Designing a minibinder against a RelE/ParE family toxin

The target is a bacterial type II toxin-antitoxin system toxin of the RelE/ParE family.

Target sequence: MAYRVDISIPALADAEDAYFWVKHHSPTTAGDWYEGLLSAINSLENSPLRCPLAPENADVTLEVRQLLYGKRQQQYRVLFGIEYDDEAGEQIVRVYRIWHSARRKATAEDIKEGHVKQGP

Starting binder: NKKREKKRKKRLKRIIKAAKRLAKAIKKFIKSVKKLIKSIKKALEEKDKKKNKRAQKKIGDLYRQVLHDGLEAYFQLDDLLTNL

The two are predicted to dock like this:
Amino acid sequence: MAYRVDISIPALADAEDAYFWVKHHSPTTAGDWYEGLLSAINSLENSPLRCPLAPENADVTLEVRQLLYGKRQQQYRVLFGIEYDDEAGEQIVRVYRIWHSARRKATAEDIKEGHVKQGP
Amino acid sequence: NKKREKKRKKRLKRIIKAAKRLAKAIKKFIKSVKKLIKSIKKALEEKDKKKNKRAQKKIGDLYRQVLHDGLEAYFQLDDLLTNL
């Protein structure tokens, strides 16, 4: 079963922060690093349930899963959930946040920012 | 001399790679902007309440896609400039 992957506005802002952090430390590899991040996120189109529940799941009412991307000091957590779009009749992987692995545990509020529909 | 030529070829490969990525990202961005404009026009013309609500939801989805594609294009341009 294929899922539509949707990246929330907070997660897009997280991705921008991550890109420039990586670029500051590794200027010539940031492009390749970002392409890998996109590939990892797009892989969630298939079998997103392979990703384990995130530690945050104990403290939030939403089912939150994590996908790890990167190695060592450049490892990031892609925090996502699976939602159902009633009108389109489809399952959606919604990426809530993209946080560095060393960062504190996300709160319910941090996850809700990525879950709430955002637009014009 | 051999070391200089190897470094130059490696740098050129990175530039070409970044340029190809940028071109691809620009195409995606333009495509998503066109979809968004079409969706906005459809929503402005739709008088049925239920269909209009669906059209507005589609605008939101396409808006996020435009932001994503635009951000990707920005990163690919930035990567290209870093390798120049």

All structures and binding outcomes here are computed predictions, and none is an experimental measurement.

1. L67V/F75E ranks far lower than the starting design, which remains the incumbent. In the binder's second helix, L67 rests against target I9, while F75 lies among target A15, E16, Y19, F20 and Y34. The variant has no reliable pose. Placing a charge in this largely aromatic patch is a plausible cause, but shortening L67 may also contribute.

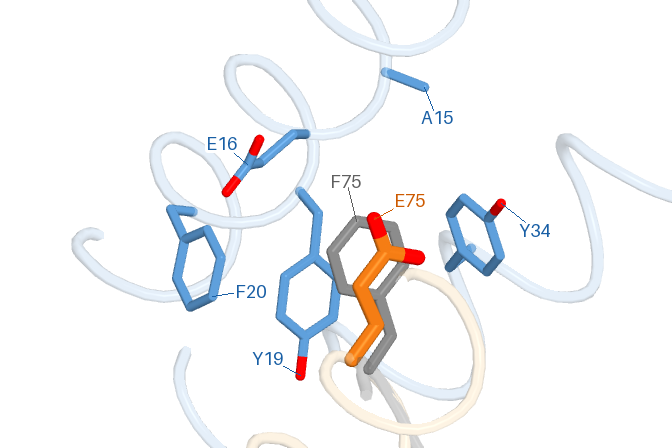
F75E laid onto the earlier design's pose, with the old side chain gray, the new one orange and target A15, E16, Y19, F20 and Y34 blue. Here and below, any dashes link polar atoms that lie close in one sampled model; a bond that most other predictions lack is treated as absent in the text.

2. With R21K/T82L, the modelled interface deteriorates sharply. Binder R21, in the first helix, forms a salt bridge with target D32 and touches E35; binder T82 hydrogen-bonds to target K23. Lysine keeps the charge, whereas leucine lacks threonine's hydroxyl. The variant cannot be placed with confidence, and neither substitution can be singled out.

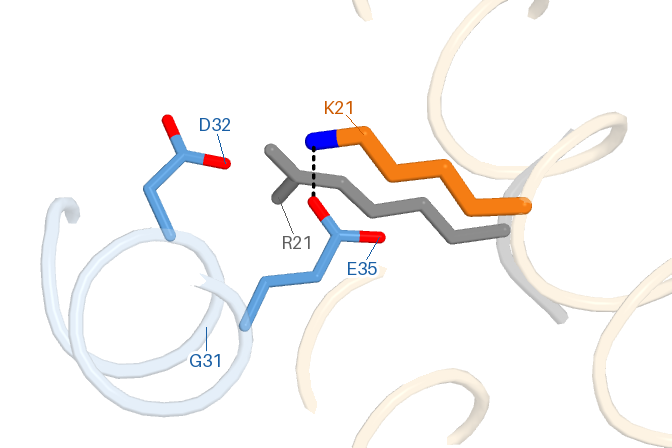
R21K beside target G31, D32 and E35.

3. D61E/E72T ranks higher and becomes the incumbent. Binder position 61 keeps its salt bridge to target R4, though glutamate also comes near the acidic D85 and E90. Binder E72 lay against target Y34 and L38, close to the like charge of E35. Threonine removes that repulsion and hydrogen-bonds to Y34, a likely benefit, although the substitutions are not tested separately.

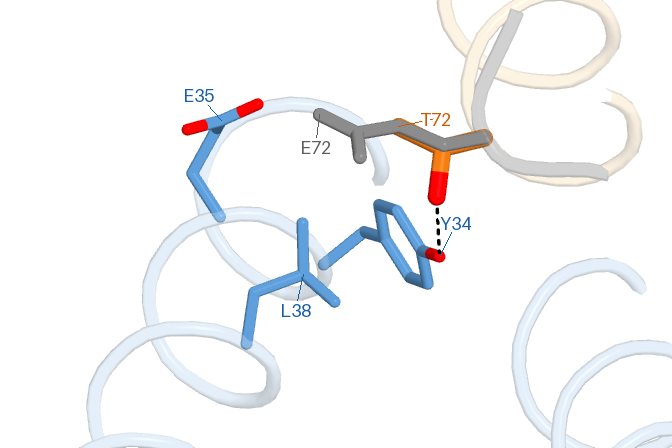
E72T with target Y34, E35 and L38.

4. L67E/F75D is predicted to bind far worse, and no dependable pose emerges. Two hydrophobic binder residues, one against target I9 and the other against Y19, F20 and Y34, become acids. Taking carboxylates out of water to cover these surfaces is probably costly.

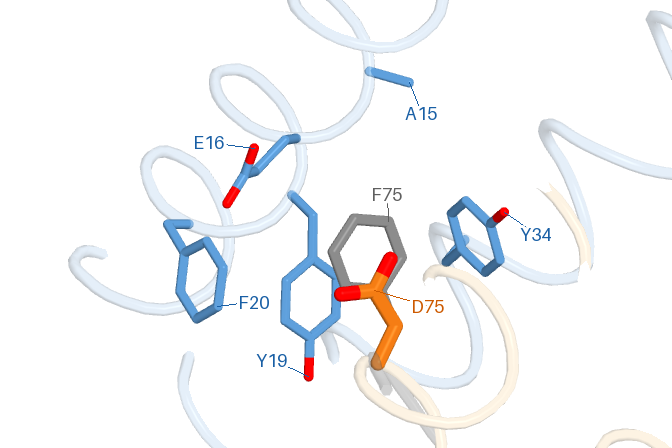
F75D laid onto the earlier design's pose, near target Y19, F20 and Y34.

5. H68S leaves the ranking essentially unchanged, so the incumbent stays. Binder H68 sits against target I7 and L12, whereas serine only grazes these and Y34. Elsewhere, binder E61 settles against target R4. The histidine ring appears dispensable.

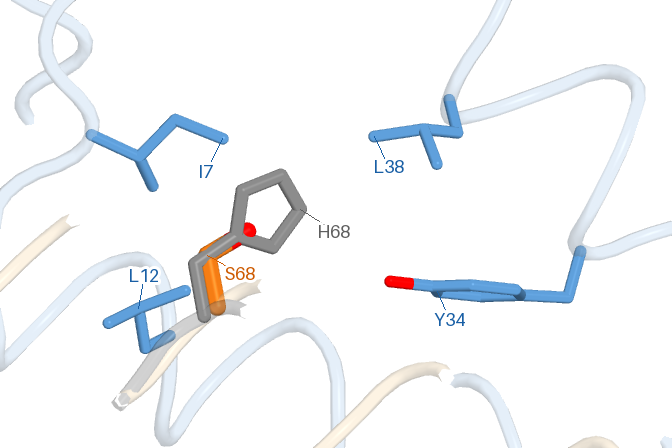
H68S with target I7, L12, Y34 and L38.

6. R21D/E61D ranks far worse. Binder position 21 loses its salt bridge to target D32 and brings a negative charge near E35. Aspartate at 61 still pairs with target R4 but lies close to D6. Since it merely restores the starting residue, suspicion falls more on R21D, though both may matter.

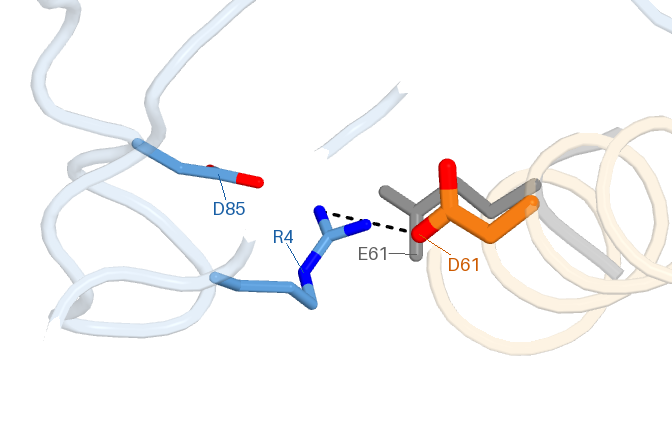
E61D with target R4 and D85.

7. R21H is predicted to impair binding. The binder's histidine still touches target E35, but the salt bridge to D32 is gone. Shorter than arginine and mostly uncharged, it seems a poorer partner for this acidic stretch of helix.

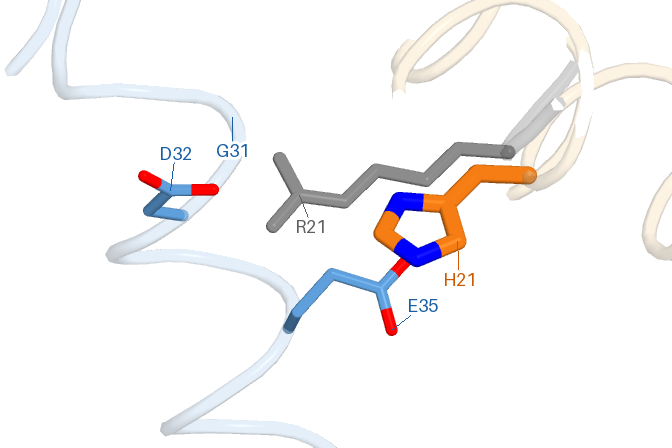
R21H near target G31, D32 and E35.

8. The modelled interface deteriorates severely with D78E/D79L. Binder D78 hydrogen-bonds to target Y19 and forms a salt bridge with K23, while binder D79 lies against target G31. The variant's pose is too uncertain to interpret. A longer acid may misalign the polar bonds, or leucine may crowd the helix at G31.

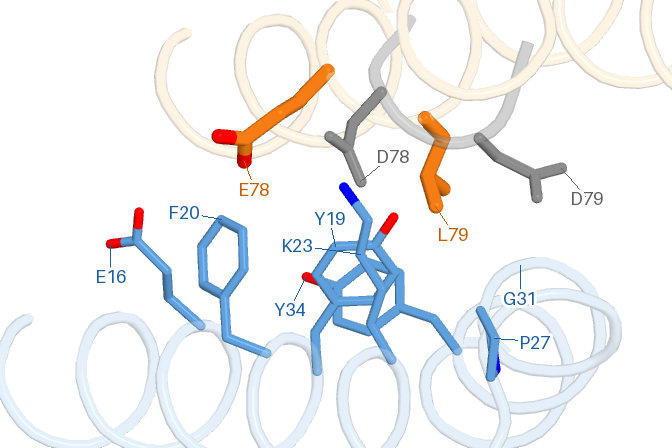
D78E/D79L with target residues including Y19, K23 and G31.

9. R21E/H68R ranks about level with the incumbent and is not kept. Binder E21 touches target E35 despite their like charges and loses the bridge to D32; binder R68 preserves contact with target I7 and L12. Binder E61 and R64 gain packing with target R4 and D6, while binder L67 and L71 lose it with I9 and E16. The contacts do not explain why charge reversal is tolerated here, though H68R may compensate.

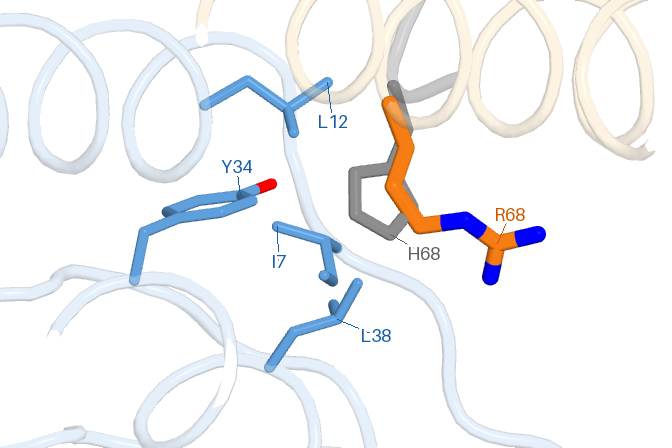
H68R with target I7, L12, Y34 and L38.

10. N1G/R21N ranks much lower. The binder's first residue makes no lasting target contact in either form. Asparagine at 21 loses the bridge to target D32 and scarcely reaches E35, making it the likelier cause. Given the glutamate variant, side-chain reach may matter here as well as charge.

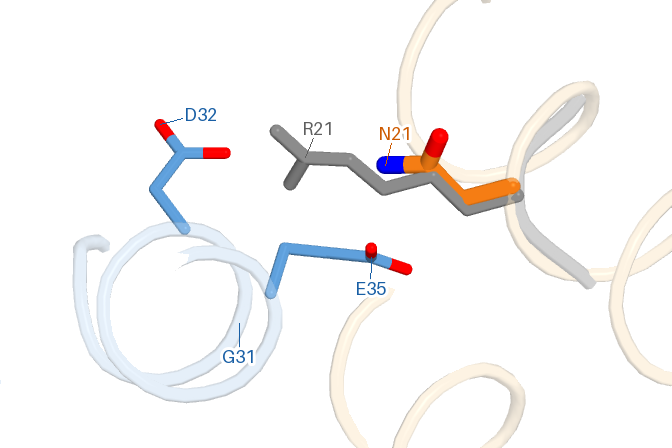
R21N beside target G31, D32 and E35.

11. D78Q/T82W is predicted to weaken binding greatly. Binder Q78 only brushes target Y19 and K23, without aspartate's hydrogen bond or salt bridge. Binder W82 leans on target P27 and T28 but gives up threonine's bond to K23. The hydrogen bonds from binder T72 to target Y34 and binder Q76 to target E35 also disappear. Added bulk apparently cannot replace this polar network.

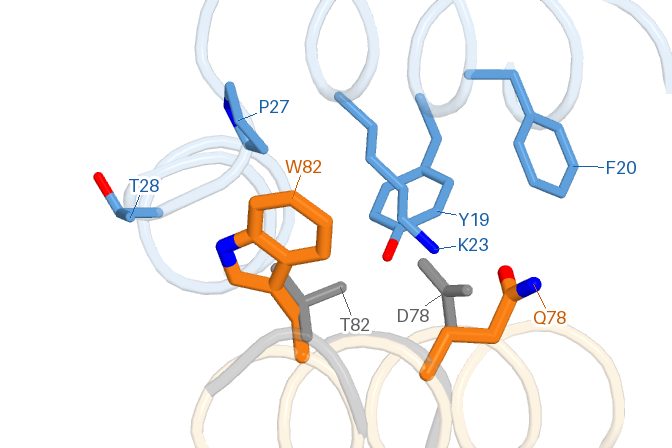
D78Q/T82W with target Y19, F20, K23, P27 and T28.

12. With I59V/E61F, the modelled interface improves, and this variant is the new incumbent. Binder position 59 has no persistent target contact before or after. Phenylalanine at 61 trades the salt bridge for packing against R4 and D6 on a target strand, and removes a negative charge near D85 and E90. This probably drives the gain, although I59V is not tested alone.

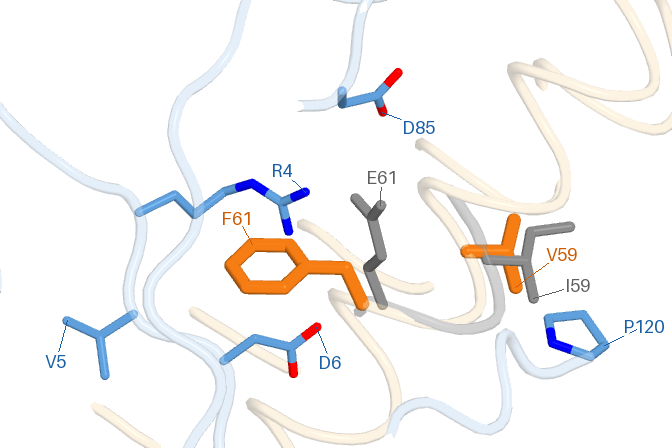
E61F/I59V with target R4, V5, D6, D85 and P120.

13. F75I ranks better and is carried forward. The binder's phenylalanine touched target A15, E16, Y19, F20 and Y34; isoleucine keeps only the two tyrosines. A backbone hydrogen bond to target Y19 now involves binder D79 instead of position 75, and binder R64 loses contact with target I9. A smaller hydrophobic residue may let the helix seat more comfortably, even with fewer contacts.

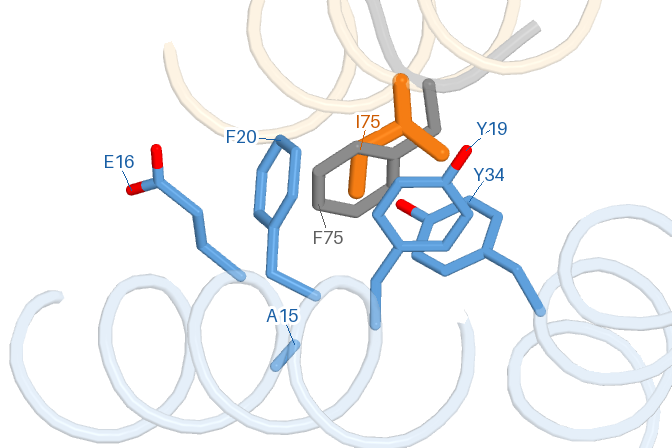
F75I among target A15, E16, Y19, F20 and Y34.

14. Y63F/I75V makes no appreciable difference to the ranking and is not adopted. Binder position 63 only skims target I9 with either ring, and valine at 75 still meets Y19 and Y34. Binder K57 now lies near the like-charged target K117. Either branched side chain seems adequate at 75.

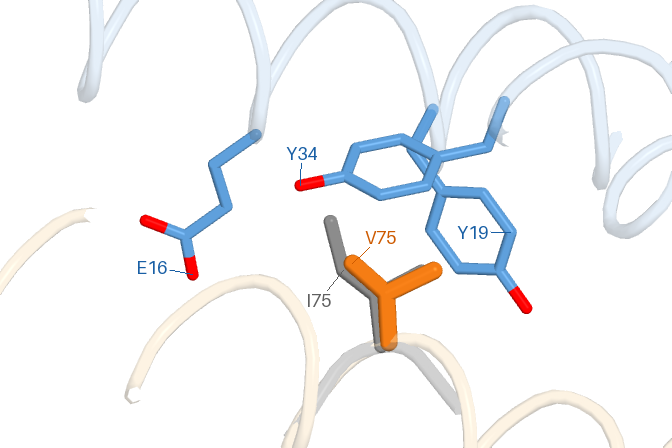
I75V with target E16, Y19 and Y34.

15. R54E is predicted to bind about as well as the incumbent, which is retained. Both binder side chains touch E87 in a target loop, and glutamate adds a like-charge pairing. That this costs nothing evident suggests a peripheral contact, with charges screened by water.

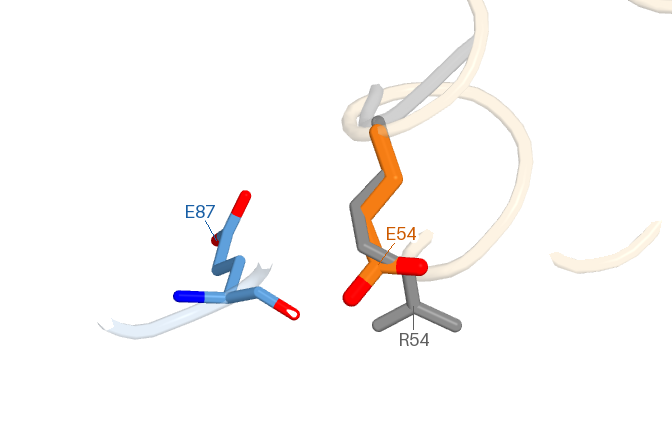
R54E next to target E87.

16. Y63F alone ranks much the same as the incumbent and is not taken up. With or without its hydroxyl, the binder's ring has only glancing contact with target I9. This also suggests that I75V was roughly neutral in variant 14.

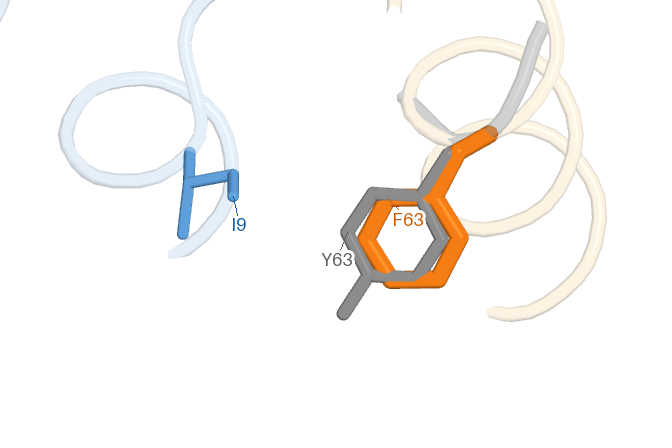
Y63F near target I9.

The best design is variant 13, which carries I59V/D61F/E72T/F75I relative to the start. It ranks far higher than the starting design, and its interface is predicted with confidence.

Final binder: NKKREKKRKKRLKRIIKAAKRLAKAIKKFIKSVKKLIKSIKKALEEKDKKKNKRAQKKVGFLYRQVLHDGLTAYIQLDDLLTNL

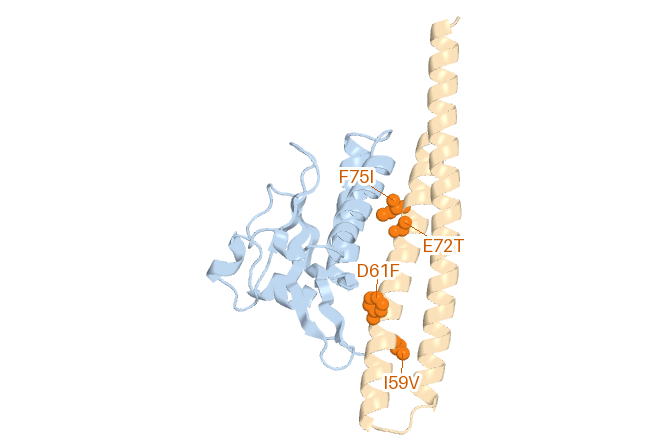
The final complex, with the target pale blue, the binder pale orange and side chains that differ from the start as orange spheres.

The predictions favor an interface carried mainly by the binder's second helix. At its center, they favor a compact hydrophobic residue at 75, isoleucine or valine, against target Y19 and Y34. Binder L67, L71 and Y74 cover target I9, L12 and F20. Small, polar threonine suits position 72 beside target Y34, and phenylalanine suits 61 over target R4 and D6, although each arrived with a second substitution.

Around this center, the favored design keeps binder D78 and T82 bonded to target K23, D78 and D79 to target Y19, Q76 to target E35 and R64 to target D6. From the first helix, K17 and R21 pair with target D32. Arginine is the best-supported choice at 21, though glutamate is tolerated alongside H68R. Binder positions 54, 63 and 68 accept the alternatives tried.

The predictions argue against histidine at 21. On the evidence of paired substitutions, they also disfavor aspartate or asparagine there, acids in the hydrophobic patch at 67 and 75, and larger replacements at 78, 79 and 82.